# Side-chain choices for a minibinder against a bacterial MoaD/ThiS family protein

The binder covers a patch of beta strands and neighboring loops on its target, a bacterial MoaD/ThiS family protein. The strands present leucine, valine and methionine beside two histidines. The loops add arginines, threonines and a C-terminal tail bearing an isoleucine.

Target sequence: MKVTVHLHTILQRQTPEGPQRQLEVMLLSGSTLADLIEDLGIEMPLEGMLLVVNGRTAPTDHILKEDDQVHLMPAISGG

Starting minibinder, 87 residues: SMLLRLLREIRRAIEAGDRKRFRRNLKRHLKLLVRVASPAMKDYAREIADDVVEFVDGIPEEKIHPNPRYAILNYVTALYEKVMAHQ

In silico complex, binder last:
Amino acid sequence: MKVTVHLHTILQRQTPEGPQRQLEVMLLSGSTLADLIEDLGIEMPLEGMLLVVNGRTAPTDHILKEDDQVHLMPAISGG
Amino acid sequence: SMLLRLLREIRRAIEAGDRKRFRRNLKRHLKLLVRVASPAMKDYAREIADDVVEFVDGIPEEKIHPNPRYAILNYVTALYEKVMAHQ
């Protein structure tokens, strides 16, 4: 299945065409939001991240569906 | 303080369902927070504030459920607390 991920400044990937604000990710059927975050190689703690799927907040065990629109914000941590 | 007053105004805008007031006061709070942040925290605050603004501006208002606005307020409150802890 395919989902669309909207990445913010810290999380954006740099490409020859410039920073990638949005990308499509192919996942196995039944994949969760946590699985997506791992697939993207995001190494910050999931606690404190702002996670939005189709305009609603979602827990990390939320099961993703075809064409879901995902927004990810980095965790506020450290100090 | 003005920072705390703006956080309350953001919350009131969410409760009133006023999306324009939510965005306006959110941006005012973030701009002020960056301005008053200590030199040690200023770059950190600016980077996160820019991320929040970009995130909010990137979701069409008609597609944002009221629930994410409380999550955004909580996120911005956490930023405020972290920045002010280093003053």

Every structure and every effect on binding described here comes from computation, and none has been measured.

At the start, the binder's third helix sets Asp51, Val52 and Phe55 against the target's strands. Binder His65, in a loop, and Asn67 and Pro68, early in the fourth helix, meet the target loop carrying Arg56 and Thr57. Farther along that helix, Tyr75, Ala78 and Lys82 lie against the target's tail. Each variant is made from the best design so far, called the parent, and is compared with it.

1. Histidine in place of Glu47, together with tryptophan in place of Phe55, is predicted to be harmful. In the parent, Glu47 only grazes target Ile10, while Phe55 sits among target His8, Leu50, Val52, His71 and Met73. The variant cannot be placed reliably on the target. The larger ring may crowd the strands, but the two replacements cannot be judged separately here, and neither is kept.

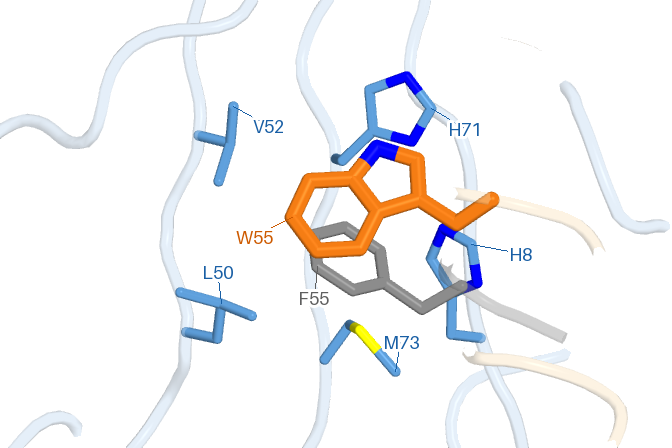
Tryptophan in place of Phe55 near target His8, Val52, His71 and Met73, with the old side chain gray, the new one orange and target residues blue. Dashes in these pictures mark polar contacts in a single prediction; some don't hold up in repeat predictions, and the text doesn't count them.

2. Tyrosine in place of Glu54, on the third helix, scores about level with the parent. The glutamate makes marginal contact with target Arg21, whereas the tyrosine rests against both Arg21 and His8, and binder Asp51 gains a backbone hydrogen bond with target His8. Added contact does not always raise predicted affinity, and the parent stays.

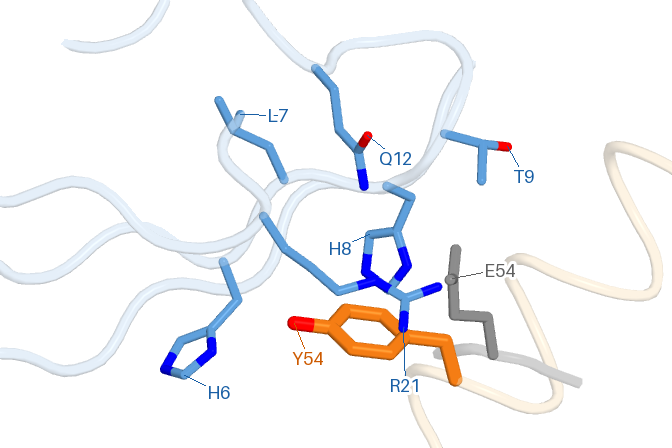
Tyrosine in place of Glu54, with target His8, Thr9, Gln12 and Arg21.

3. With arginine in place of Leu79, on the fourth helix, predicted affinity decreases. The leucine lightly touches target Ile76, and the variant has no dependable bound model. So small a contact hardly explains the loss, although a charged group may be poorly tolerated beside that isoleucine or within the binder's own fold. Leucine is retained.

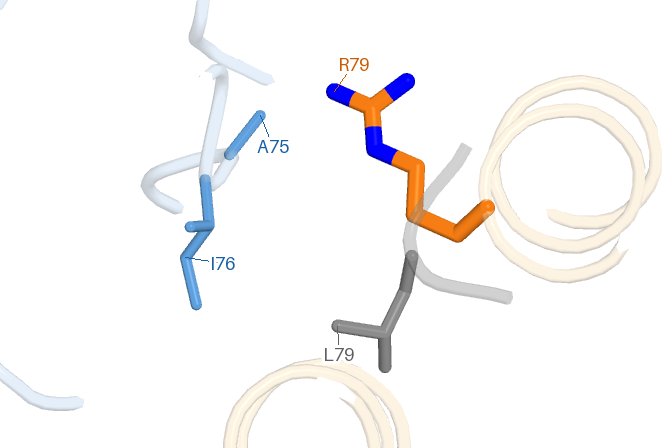
Arginine in place of Leu79, beside target Ala75 and Ile76.

4. Serine in place of both Glu54 and Lys63 is predicted to be harmless, though no improvement. Ser54 gives up the faint contact with target Arg21. In the binder's loop, Lys63 skims target Asn54 and Gly55, and Ser63 reaches only Gly55. Neither long, charged side chain seems to contribute much, and the parent is unchanged.

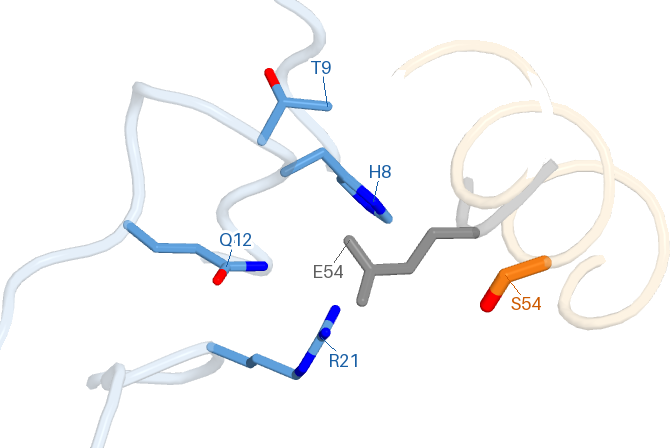
Serine in place of Glu54, with target His8, Thr9, Gln12 and Arg21.

5. Leucine in place of Asp51, with asparagine in place of both Ile59 and His65, has a roughly neutral predicted effect. Asp51 hydrogen-bonds to the backbone of target Thr9 and leans on Met73, while Leu51 lies against target His8 instead. In the loop, Asn59 comes just within reach of target Gly55 and His71, and Asn65 loses the histidine's hydrogen bond and packing with target Arg56. The lost bonds may be dispensable, or the new contacts may offset them. None of these replacements is carried forward.

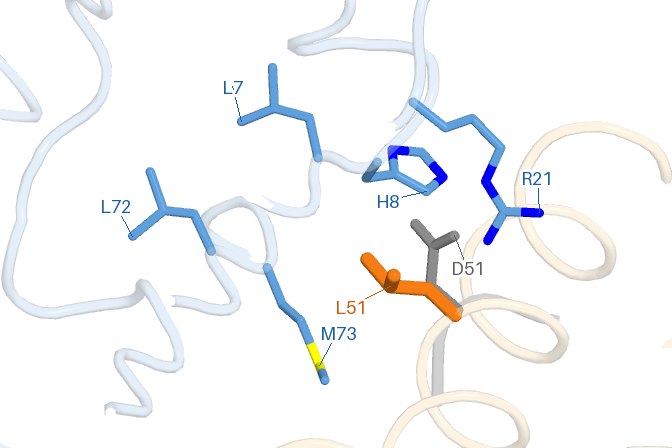
Leucine in place of Asp51 near target His8, Arg21 and Met73, with the old binder superimposed on the new pose.

6. Glutamine in place of both His65 and Pro68 leaves predicted affinity about where it was. Both original residues press against target Arg56, and His65 also hydrogen-bonds to it. Gln65 merely brushes that arginine, and Gln68 rests on target Thr57. The design again tolerates a looser hold on Arg56, but the parent remains.

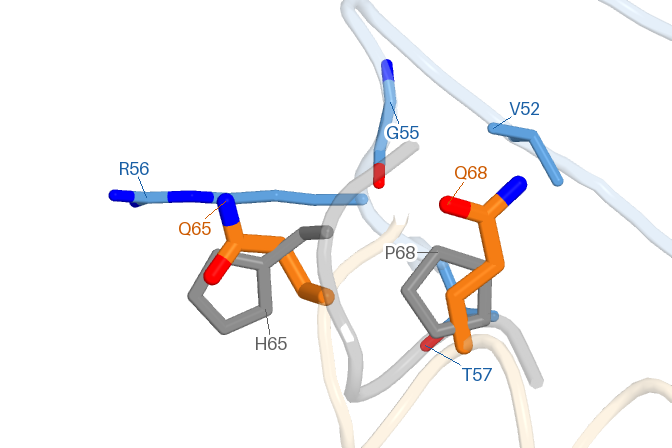
Glutamine in place of Pro68 and His65, with target Val52, Gly55, Arg56 and Thr57.

7. Histidine in place of Ile64 and serine in place of Tyr75 are together computed to be unfavorable. Ile64, in the loop, has only a glancing contact with target Gly55. Tyr75 spans target Leu50, Met73, Pro74 and Ile76 and hydrogen-bonds to the backbone of Pro74. No trustworthy arrangement emerges for the variant, which is dropped. Serine is too short to do the tyrosine's work, making it the likelier cause, though it is not tested alone.

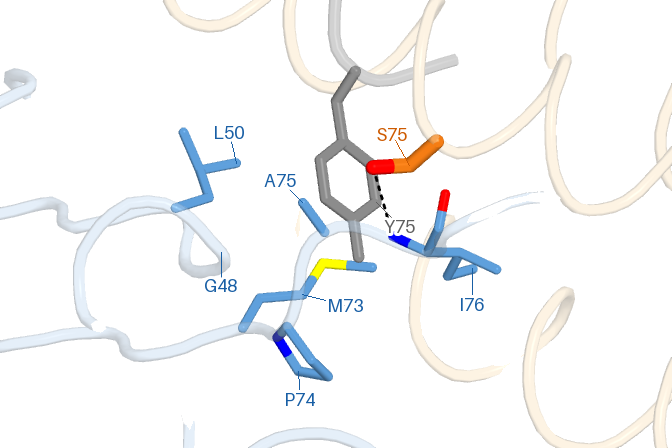
Serine in place of Tyr75, with target Leu50, Met73, Pro74 and Ile76.

8. A variant with threonine in place of Glu54, histidine in place of Pro68 and asparagine in place of Lys82 scores below the parent. Beforehand, Glu54 grazes target Arg21, Pro68 sits against target Arg56, and Lys82 lies along target Ile76 while hydrogen-bonding to the backbone of Ser77. The variant's position on the target is uncertain, so its contacts cannot show which replacement is responsible. All three are discarded.

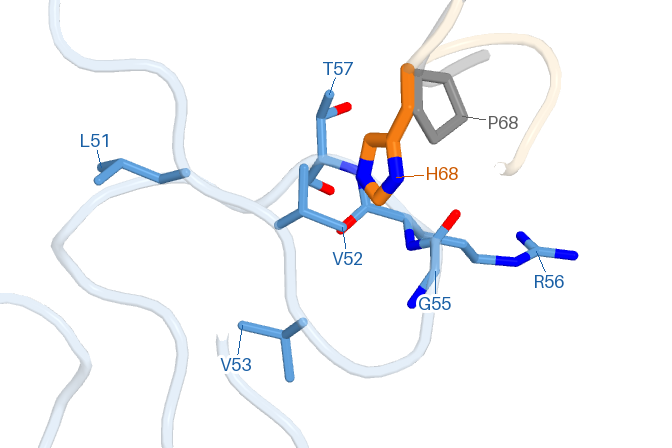
Histidine in place of Pro68 near target Val52, Gly55, Arg56 and Thr57, with the variant superimposed on the earlier design's pose.

9. Phenylalanine in place of Tyr44, aspartate in place of Glu54 and methionine in place of Ile72 are jointly computed to be neutral. Position 44 loses a light touch on target Ile76, Asp54 forms a salt bridge with target Arg21, and Met72 settles on target Leu50, which the isoleucine scarcely reaches. Binder Pro68 also picks up target Thr57. These plausible gains bring no net benefit, so the parent stands.

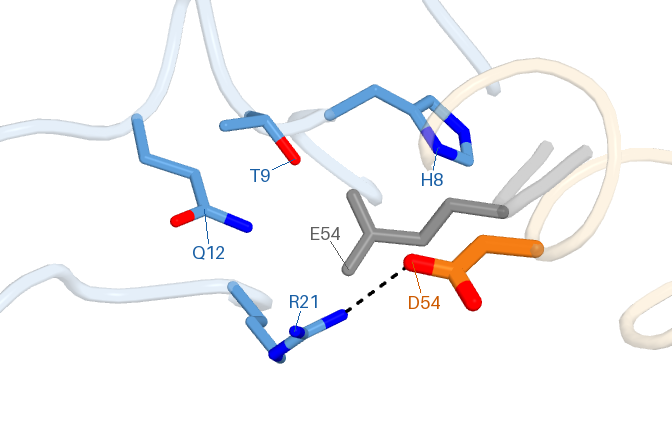
Aspartate in place of Glu54, with target His8, Thr9, Gln12 and Arg21.

10. With leucine in place of Phe55, predicted affinity increases. The leucine keeps target Val52 and His71 but gives up the ring's contacts with His8, Leu50 and Met73. This smaller footprint does not explain the gain, though a compact hydrophobic side chain might let this particular binder seat more comfortably. The Leu55 variant becomes the parent.

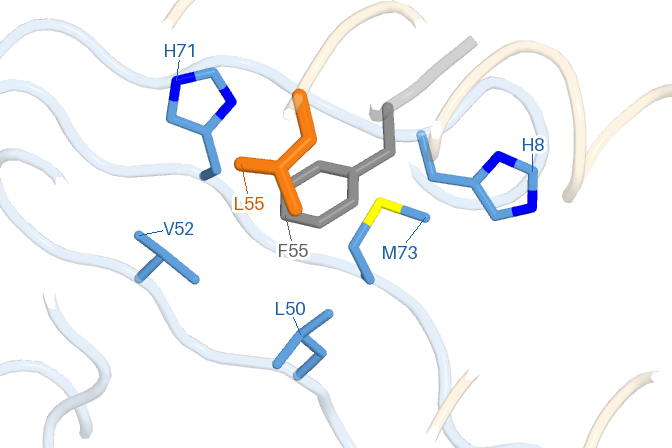
Leucine in place of Phe55, with target His8, Leu50, Val52, His71 and Met73.

11. Leucine in place of Pro68, glutamate in place of Ala78 and valine in place of Lys82, all on the fourth helix, score far above the parent. Position 68 moves from target Arg56 to Val52 and Gly55. Glu78 keeps the alanine's contact with target Ile76, and Val82 covers Ser77 as well as Ile76. Elsewhere, binder Tyr44 gains a hydrogen bond to the backbone of target Ser77, and Leu55 exchanges target Val52 for Met73. Better nonpolar coverage at both ends of the site is a reasonable explanation, but the credit belongs to the set. All three are carried forward.

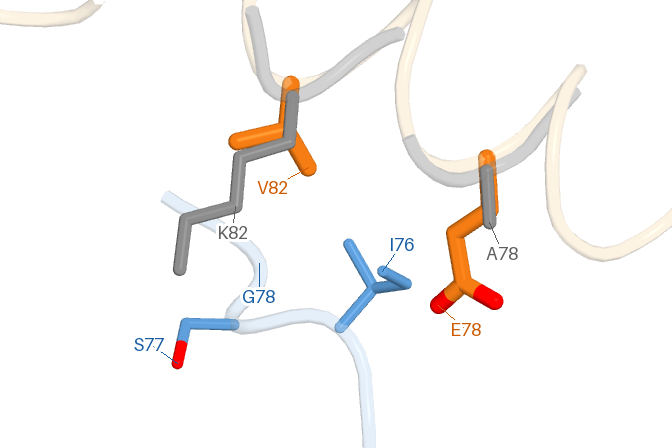
Valine in place of Lys82 and glutamate in place of Ala78, with target Ile76, Ser77 and Gly78.

12. Tyrosine in place of Asp51, with leucine in place of Val82, makes little difference to predicted affinity. Tyr51 retains target His8 and Met73 and lies against Thr9 instead of hydrogen-bonding to its backbone. Leu82 extends along the tail to target Gly78. Meanwhile, binder Ile48 loses target Ile10 and Leu55 loses target Met73. The larger side chains seem to gain contact at their neighbors' expense, and neither is adopted.

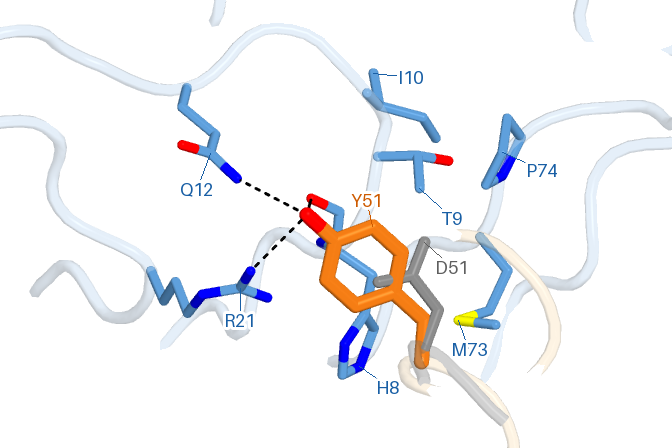
Tyrosine in place of Asp51, with target His8, Thr9, Ile10 and Met73.

13. Methionine in place of Glu47 and glycine in place of Ala71 are predicted to be helpful as a pair. On the third helix, Met47 lies against target Thr9 and Ile10, which the glutamate only skims. On the fourth, Gly71 stays at the fringe of target Leu50 and Thr57, like the alanine. Binder Asn67 gains packing with target Arg56 and Val82 with target Gly78, while Ile48 loses target Ile10. Methionine may suit the nonpolar parts of that loop, or removing a methyl group may let the fourth helix adjust. Both replacements enter the parent.

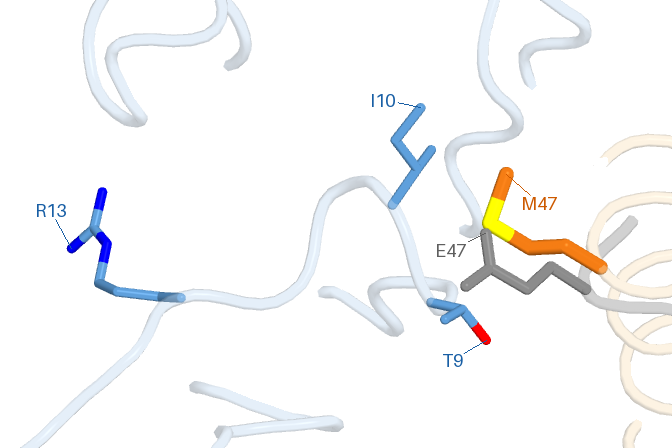
Methionine in place of Glu47, with target Thr9, Ile10 and Arg13.

14. Glutamine in place of Glu54 is predicted to be harmless but brings no gain. In this parent, Glu54 rests on target His8 and forms a salt bridge with Arg21. The uncharged glutamine keeps only a slight contact with His8. The bridge appears to be worth little, as is common where water competes for surface charges. Glu54 stays.

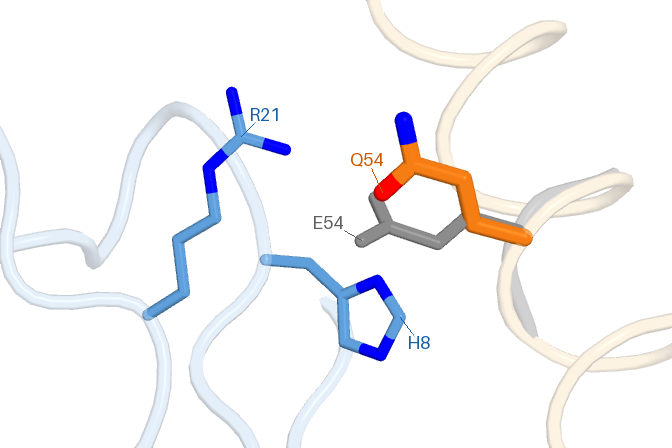
Glutamine in place of Glu54, beside target His8 and Arg21.

15. Glutamate in place of Met47, with arginine in place of Glu81, scores about the same as the parent. Glu47 loses target Ile10 and hardly reaches Thr9. Position 81, on the fourth helix, has no lasting target contact in either form, while binder Val82 gains contact with target Ser77. This cautions against crediting methionine alone for variant 13, although Arg81 could be masking a loss. The parent keeps Met47 and Glu81.

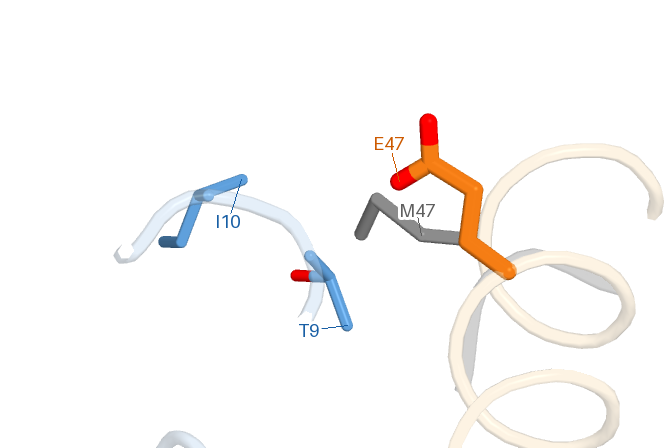
Glutamate in place of Met47, beside target Thr9 and Ile10.

16. For phenylalanine in place of Leu55, the predicted effect is positive. The ring keeps target His71 and Met73 and adds His8 and Val52. Binder Asp51 shifts its hydrogen bond from the backbone of target Thr9 to His8 and leaves Met73, while Glu54 loses its packing with target His8. This reverses the preference in variant 10, suggesting that the replacements adopted in between have changed which side chain fits best. Phe55 is carried forward.

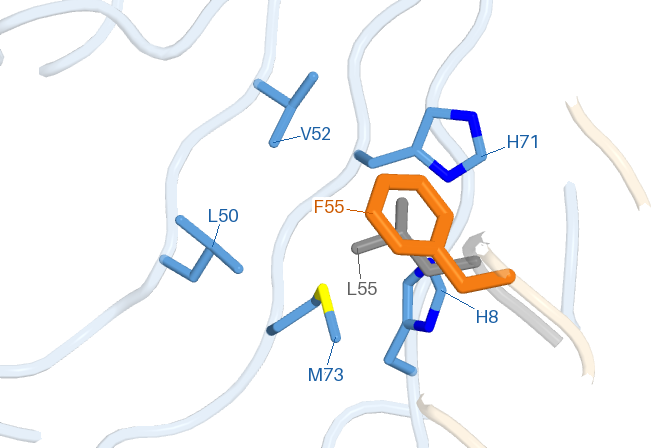
Phenylalanine in place of Leu55, with target His8, Leu50, Val52, His71 and Met73.

17. Tryptophan in place of Phe55, with no other replacement, is computed to be unfavorable. It retains the phenylalanine's partners, reaches target Leu50 and hydrogen-bonds to target His71. Binder Ile48 gains target Thr9, but Tyr75 no longer rests on target Pro74. The bulkier ring may disturb the fit nearby, an interpretation that also suits variant 1. The parent keeps phenylalanine.

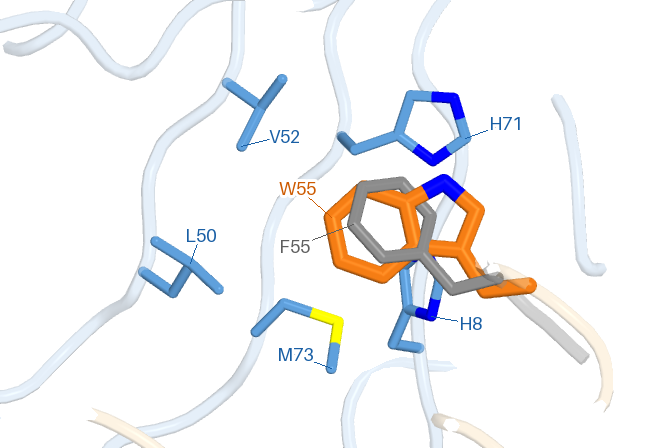
Tryptophan in place of Phe55, with target His8, Leu50, Val52, His71 and Met73.

18. Aspartate in place of both His65 and Asn67 has a negative predicted effect. His65 hydrogen-bonds to target Arg56 and makes a backbone-to-backbone hydrogen bond with Gly55. Asn67 lies against target Arg56 and bonds to both the side chain and backbone of Thr57. Asp65 stays against Arg56 and forms a salt bridge, but the Gly55 bond disappears and Asp67 only grazes Thr57. Aspartate's side chain cannot donate hydrogen bonds as asparagine's can, and the new charge pair probably fails to repay the lost network. Neither replacement is kept.

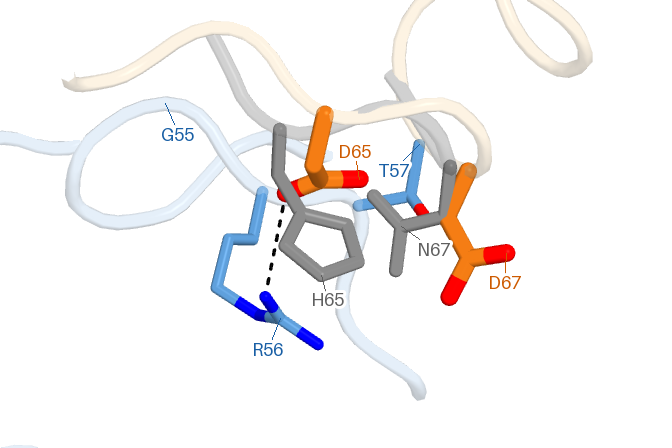
Aspartate in place of His65 and Asn67, with target Gly55, Arg56 and Thr57.

The best design overall is variant 16, which scores far above the start and has a confidently modelled interface. It differs from the start by carrying Met47, Leu68, Gly71, Glu78 and Val82.

Final sequence: SMLLRLLREIRRAIEAGDRKRFRRNLKRHLKLLVRVASPAMKDYARMIADDVVEFVDGIPEEKIHPNLRYGILNYVTELYEVVMAHQ

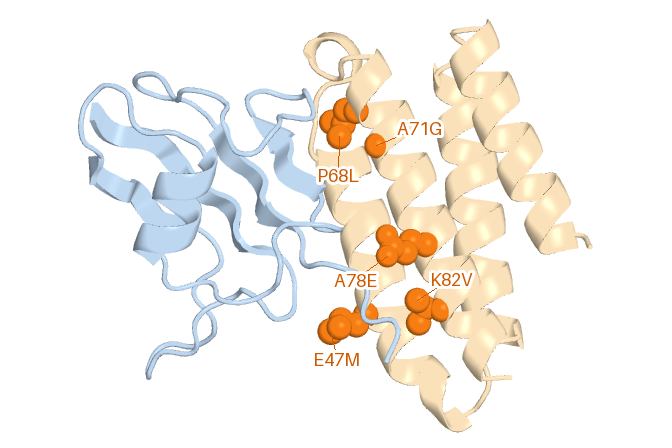
The final complex, with the target pale blue, the binder pale orange and the side chains that differ from the start as orange spheres.

The predictions favor a binder that lays well-fitted hydrophobic side chains across this target's strands and tail. At binder position 55, facing target His8, Val52, His71 and Met73, they favor phenylalanine in the final setting and leucine in the starting one, so this position deserves retesting after other changes. Binder Tyr75 links the strands to the tail with an aromatic ring and a hydrogen bond, and Leu79 adds a nonpolar contact with target Ile76. The largest predicted gain comes from Leu68, Glu78 and Val82 together, with the leucine against target Val52 and Gly55 and the other two along the tail. Met47 and Gly71 are favored as a pair, though methionine may not be essential.

Around that center, the predictions favor hydrogen-bonding histidine and asparagine at binder positions 65 and 67 over a pair of aspartates, although His65 can give way to neutral amides in the starting design. Positions 51 and 54 tolerate varied chemistry, and a salt bridge to target Arg21 offers little predicted benefit. The replacements to avoid are tryptophan at 55 and arginine at 79, along with the aspartate pair at 65 and 67 and, on less direct evidence, a small polar residue at 75.